# Minibinder design against an iron chaperone from Bifidobacterium tsurumiense

Target sequence: MTENAVDAKLIEEYIAEQPEERQAILRKVHETIDAAIGQYTATMAYGMPTYRGRRNIIHFASQKHLLGIYPGSQAIVQFAEELKPYKTSKGAIQFPFDKPIPYELIGRIAKWGYGQQS

Starting minibinder sequence: MILFVEQKGDKLIVKMKAKYGGKTYNATVWAEYEDGKYKFVVQIDDDDDDDDGDPLPISFIEVPLPKGTSQESLIKIIRKLLPEILKEELSQ

Here is the predicted structure of the unmutated complex.
């Protein structure tokens, strides 16, 4: 088993604990972030799946009615125009589960965050 | 009202109840040190047993603080943050 396979187990275990109807969406979120960034360690921080390079890059959480994406405040400022349709706060983006999840946007946010670490 | 406190090194978890607008909420707060700051992640759920309400979005707040800031100080900050988060999220 590779190092990446061990890391992916933590995130898969989190996803398996979520309601069945959400699991496909959450797996695609993980696959999208994994494909968008380079080297990272998968871990649990703040009770959330976390992608850590030299520091934490992005987190996600499954909430009752929404997917939370937590890329940090700089990413939210950077993508503010594209995030206008969504509710945001300083470090959080809310994607309702009853609407299409913008996987391509999530991937670009993660890639940008990966590129900002030095 | 604090129900639970656990700390391992720079990582603190607090579970507590808070009141706002005549309603009681359950809060879980993680605090972790990173790069000259403590990052506070706050998860608030309605204490009401029915599940038809929306949980509040998770809040992510950074506070510049030195590494090793005492548990007492971190809890004081959490007690200030929680009413502010409730007011902001519930007054919309």
């Amino acid at each position: 088993m590779t190092e990446n396979a061990v890391d992916a187990k933590l995130i898969e275990e989190y996803i398996a604990e979520q309601p069945e109807e959400r699991q496909a969406i959450l797996r695609k979120v993980h696959e999208t972030i994994d494909a968008a960034i380079g080297q990272y360690t998968a871990t649990m921080a703040y009770g959330m799946p976390t992608y850590r390079g030299r520091r934490n890059i992005i987190h996600f959480a499954s909430q009752k009615h929404l997917l939370g994406i937590y890329p940090g405040s700089q990413a939210i400022v950077q993508f503010a125009e594209e995030l206008k349709p969504y509710k945001t706060s300083k470090g959080a983006i809310q994607f309702p589960f009853d609407k299409p999840i913008p996987y391509e946007l999530i991937g670009r946010i993660a890639k940008w965050g990966y590129g900002q670490q030095s | 009202m604090i129900l639970f406190v656990e700390q391992k090194g720079d990582k603190l978890i607090v579970k507590m109840k808070a009141k706002y607008g005549g309603k009681t909420y359950n809060a879980t707060v993680w605090a972790e040190y990173e790069d000259g700051k403590y990052k506070f992640v706050v998860q608030i759920d309605d204490d009401d047993d029915d599940d038809d309400g929306d949980p509040l979005p998770i809040s992510f707040i950074e506070v510049p603080l030195p590494k090793g800031t005492s548990q007492e100080s971190l809890i004081k900050i959490i007690r200030k943050l929680l009413p502010e988060i409730l007011k902001e999220e519930l007054s919309q």

All structures and effects described here came from computational prediction, and real binding may differ.

## 1. F60M

F60M was predicted to boost binding and became the current lead. On the binder's fifth strand, Phe60 had touched only the target's Tyr46. Met60 kept that contact, reached the target's Tyr70 and Gly91, and made a backbone hydrogen bond with Lys90. The flexible methionine probably fitted this surface better than a rigid ring.

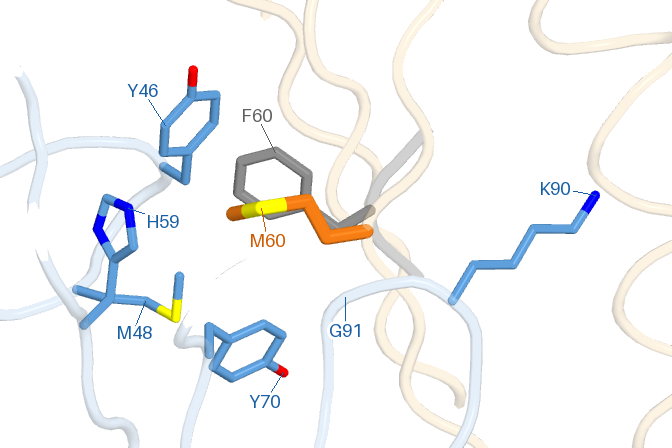
F60M near target Tyr46, Tyr70, Lys90 and Gly91, with the old side chain gray, the new one orange and target residues blue. In every panel, a dashed line is a polar contact in that particular model; the discussion ignores those that don't recur across predictions.

## 2. E32W and K39D

This mutant scored far below the current lead. Glu32, on the binder's third strand, had hydrogen-bonded to the backbone of target Tyr46, while Lys39, on the fourth, lay against that same residue. The model could not place the mutant reliably, so neither the added bulk nor the charge reversal could be singled out.

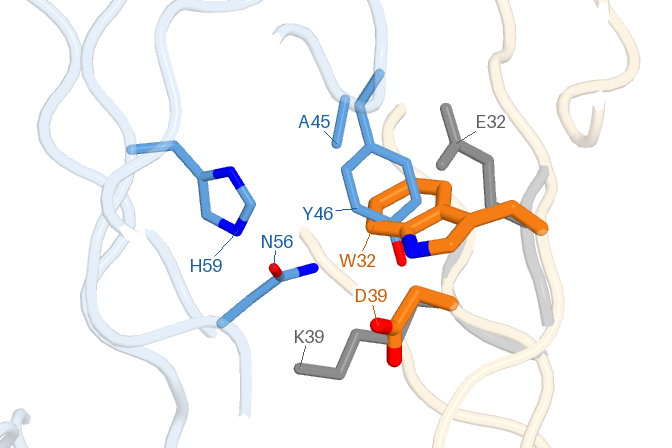
E32W and K39D laid onto the earlier design's pose, near target Ala45, Tyr46, Asn56 and His59.

## 3. W30Q and E34N

Together, these third-strand mutations were expected to hurt binding badly. Trp30 had covered the target's Tyr46 and Gly47, whereas Gln30 reached only Tyr46. Glu34 had hydrogen-bonded to the target's Tyr46 and Asn56, but the shorter, neutral Asn34 found no lasting partner, and the binder shifted.

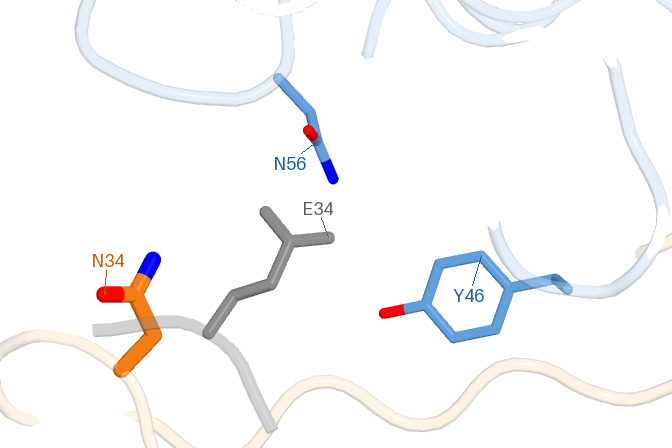
E34N with target Tyr46 and Asn56.

## 4. E34D and K39V

The pair scored above the current lead and replaced it. In a shifted pose, the binder's Asp34 gave up the hydrogen bond to target Tyr46 but formed a salt bridge with Arg52, touched Arg55 and bonded to the Asn56 backbone. Val39 leaned on Tyr46 as the lysine had. A short acid plausibly suited this arginine-rich patch, though either mutation could have supplied the gain.

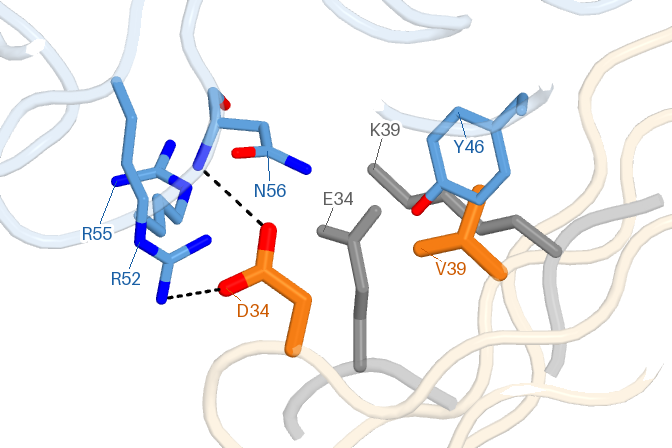
E34D and K39V with target Tyr46, Arg52, Arg55 and Asn56.

## 5. E32F and E88M

These mutations were predicted to diminish binding. The binder's Phe32 still touched target Tyr46 but could not hydrogen-bond to its backbone as Glu32 had. In the binder's helix, Met88 traded a salt bridge with target Lys90 for simple contact with Ser89. The pose moved, and the two lost polar links may have outweighed any hydrophobic gain.

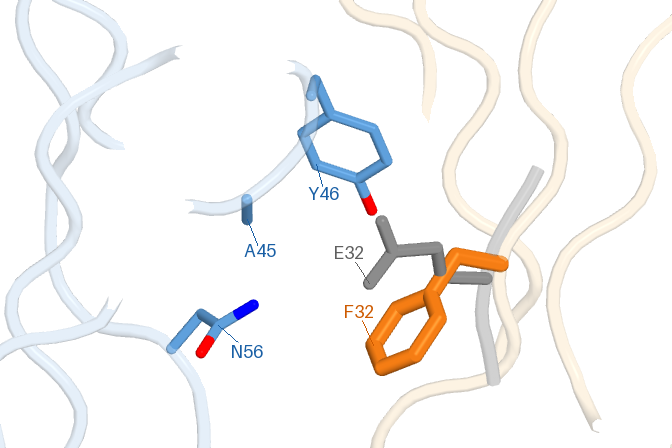
E32F with target Ala45, Tyr46 and Asn56.

## 6. E32S and D35L

The current lead scored above this mutant. The binder's Ser32 stayed beside target Tyr46 without the backbone hydrogen bond. In a nearby binder loop, Leu35 touched target Arg55 as Asp35 had, but offered it no opposite charge. The binder also shifted, pulling its Asp54 away from target His65.

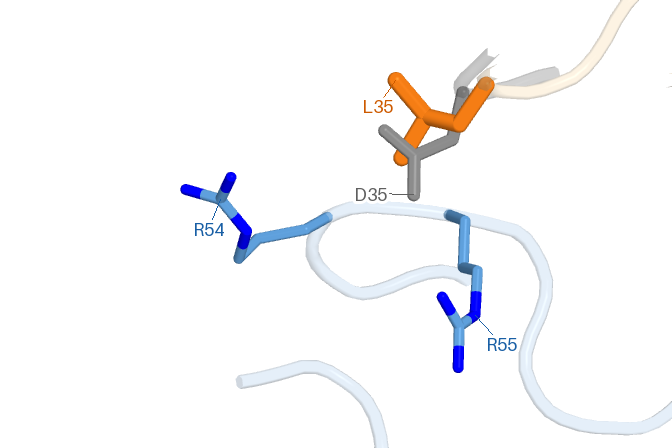
D35L with target Arg54 and Arg55.

## 7. D34L

On its own, D34L was predicted to be harmful. The binder's Asp34 had held a salt bridge to target Arg52 and a hydrogen bond to the Asn56 backbone. Leucine could make neither and only grazed those residues and Tyr46. This single mutation suggested that the site needed the carboxylate.

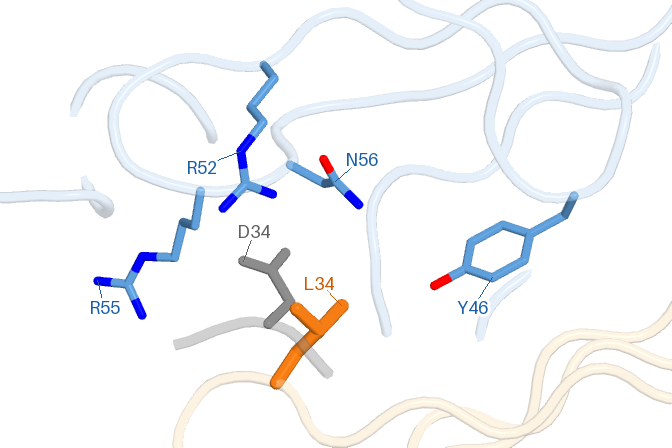
D34L with target Tyr46, Arg52, Arg55 and Asn56.

## 8. W30Y and I58V

This combination was expected to hurt binding, although the mutated positions hardly explained why. The binder's Tyr30 kept the contact with target Tyr46 and added Gly47. On the fifth strand, Val58 preserved both the contact with target Tyr70 and the backbone bond to Ser89. Elsewhere, the binder's Asp54 lost its hydrogen bonds to the target backbone from Lys64 to Leu66.

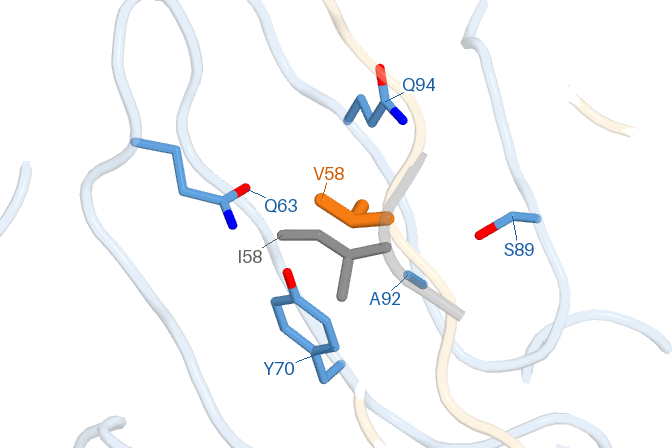
I58V with target Gln63, Tyr70, Ser89, Ala92 and Gln94.

## 9. D34G and E89T

The mutant scored far below the current lead. Glycine at binder position 34 left nothing to engage the target's Arg52, Arg55 and Asn56. In the binder's helix, Thr89 lost the contact that Glu89 had made with target Ser89, and the pose changed. Removing Asp34 probably contributed, given the D34L result.

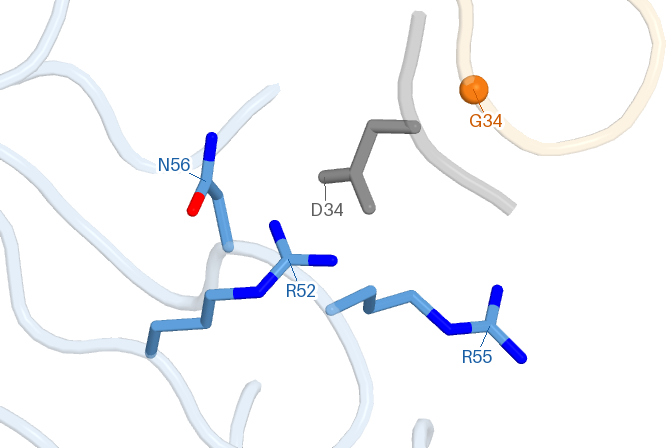
D34G with target Arg52, Arg55 and Asn56.

## 10. W30S

W30S alone was predicted to diminish binding sharply. The binder's Trp30 had rested against target Tyr46, which serine could scarcely reach. The binder moved, and its Glu32 and Val39 also left that tyrosine. A sizeable side chain here seemed to help hold the sheet against Tyr46.

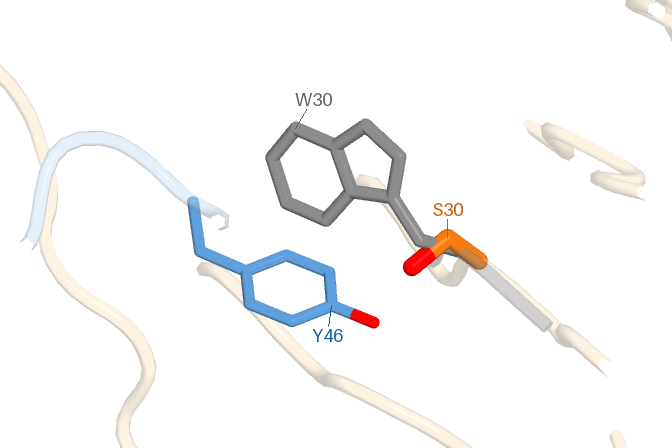
W30S with target Tyr46, showing the old binder laid onto the new pose.

## 11. D34N and I61N

These two mutations were predicted to be very harmful. The binder's Asn34, similar to aspartate in shape but uncharged, lost the salt bridge to target Arg52 and only skimmed the patch. On the fifth strand, Asn61 gave up most of the contact Ile61 had made with target Lys90. The result fitted a need for charge at position 34, though I61N may have shared the cost.

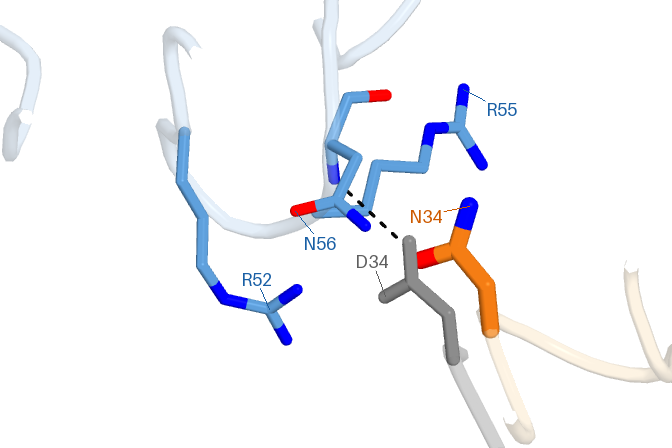
D34N with target Arg52, Arg55 and Asn56.

## 12. W30R and L56V

This pair was expected to help binding and became the current lead. The binder's Arg30 lay against target Tyr46 as tryptophan had, a role its long chain and flat, charged tip could plausibly fill. Neither leucine nor valine at binder position 56 held a consistent contact. Elsewhere, the binder's Val41 reached target Met48, and its Lys37 no longer sat near the like-charged Arg55. Neither mutation could be credited alone.

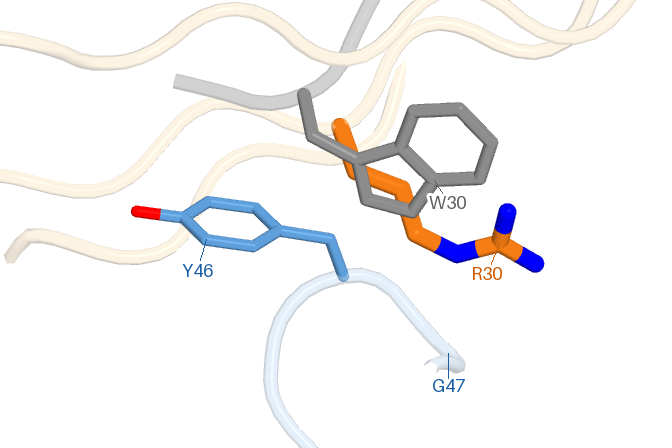
W30R with target Tyr46 and Gly47.

## 13. E32L and D35Y

Predicted binding fell far below that of the current lead. The binder's Asp35 had formed salt bridges with target Arg54 and Arg55, while Tyr35 merely touched Arg55. Leu32 contacted target Tyr46 as the glutamate had. The lost salt bridges were the likeliest cause, although both mutations removed an acid.

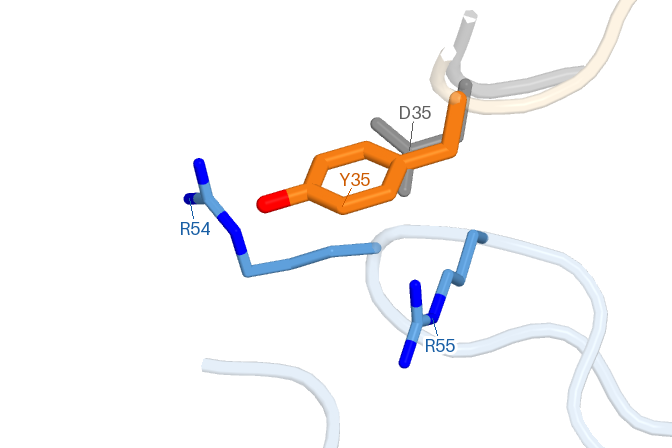
D35Y with target Arg54 and Arg55.

## 14. G53K and P57A

The mutant scored above the current lead and took its place. Lys53, in a binder loop, only brushed target Lys64, and Ala57 on the fifth strand dropped proline's contacts with target Leu66 and Gln94. Those contacts did not explain the gain. The binder's Asp54, however, regained hydrogen bonds to the backbone of target Lys64 and His65, perhaps because the loop settled differently.

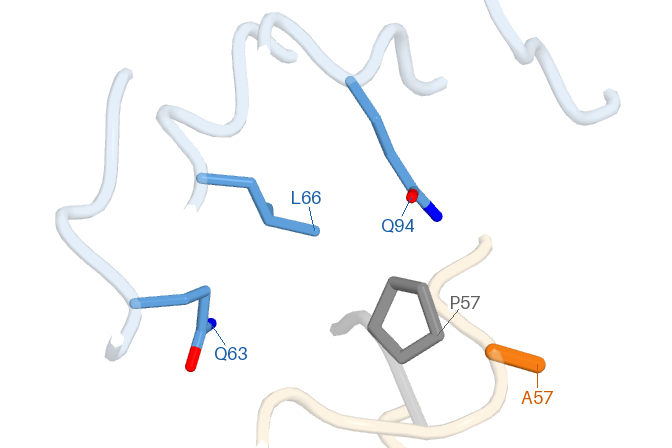
P57A with target Gln63, Leu66 and Gln94.

## 15. D52E and S59A

These mutations were predicted to be harmless but no improvement, so the current lead stayed. In the binder's loop, Glu52 kept aspartate's salt bridge to target Lys64. On the fifth strand, Ala59, like serine, only lightly touched the target's Tyr70, Ser89, Lys90 and Ala92, suggesting that the hydroxyl mattered little.

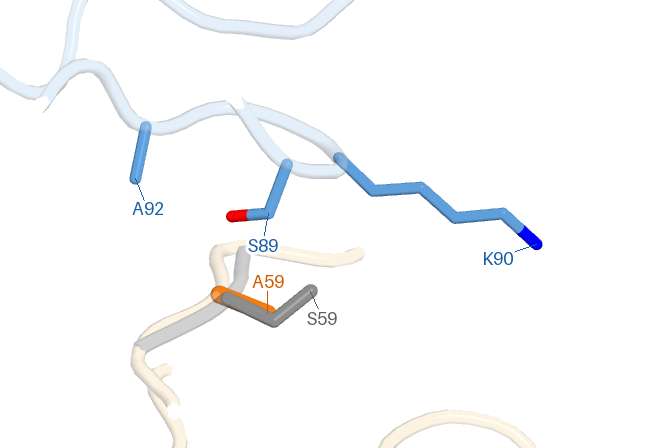
S59A with target Ser89, Lys90 and Ala92.

## 16. G21E and D52E

This mutant scored about level with the current lead and was not kept. Binder loop position 21 had no regular target contact as either glycine or glutamate. This time the binder's Glu52 lost the salt bridge and only grazed target Lys64 and His65, which suggested that the bridge was dispensable.

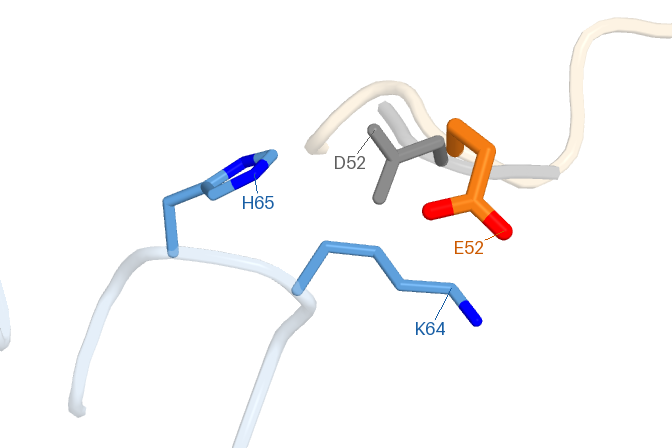
D52E with target Lys64 and His65.

## The final design

The best design was mutant 14, carrying W30R, E34D, K39V, G53K, L56V, P57A and F60M. It scored far above the starting design, with a confidently predicted interface.

Final sequence: MILFVEQKGDKLIVKMKAKYGGKTYNATVRAEYDDGKYVFVVQIDDDDDDDDKDPVAISMIEVPLPKGTSQESLIKIIRKLLPEILKEELSQ

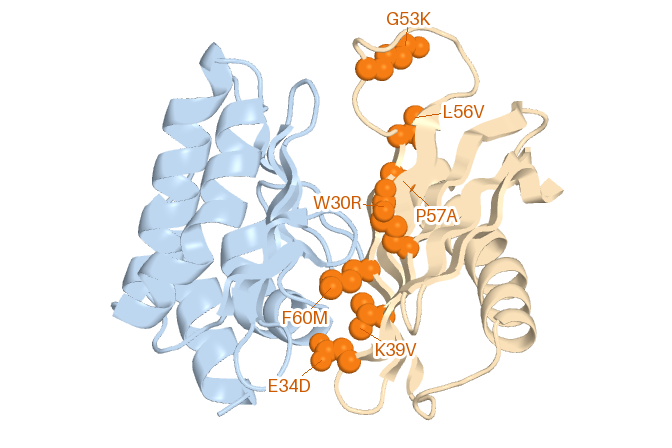
The whole final complex, with the target pale blue, the binder pale orange and side chains that differ from the start as orange spheres.

## What the predictions favored

The predictions favored acids facing the target's arginines: binder Asp34 against Arg52 and the Asn56 backbone, and Asp35 against Arg54 and Arg55. Every mutant that put a neutral residue at either position scored lower, though only D34L was tested alone.

Target Tyr46 was best surrounded by the binder's Arg30, Glu32, Val39 and Val41. Position 30 appeared to need a large side chain, such as arginine or tryptophan, and serine was very costly. All replacements of Glu32 scored lower, although each came with a second mutation.

Around the target's Tyr70 and its Ser89 to Ala92 loop, the favored design used hydrophobic Ile58, Met60 and Ile61, with methionine preferred to phenylalanine at 60. The binder's Asp54 held the backbone of target Lys64 and His65, while positions 21, 52 and 59 tolerated the changes tried. The main things to avoid were neutralizing the acids at 32, 34 and 35 and putting a small residue at position 30.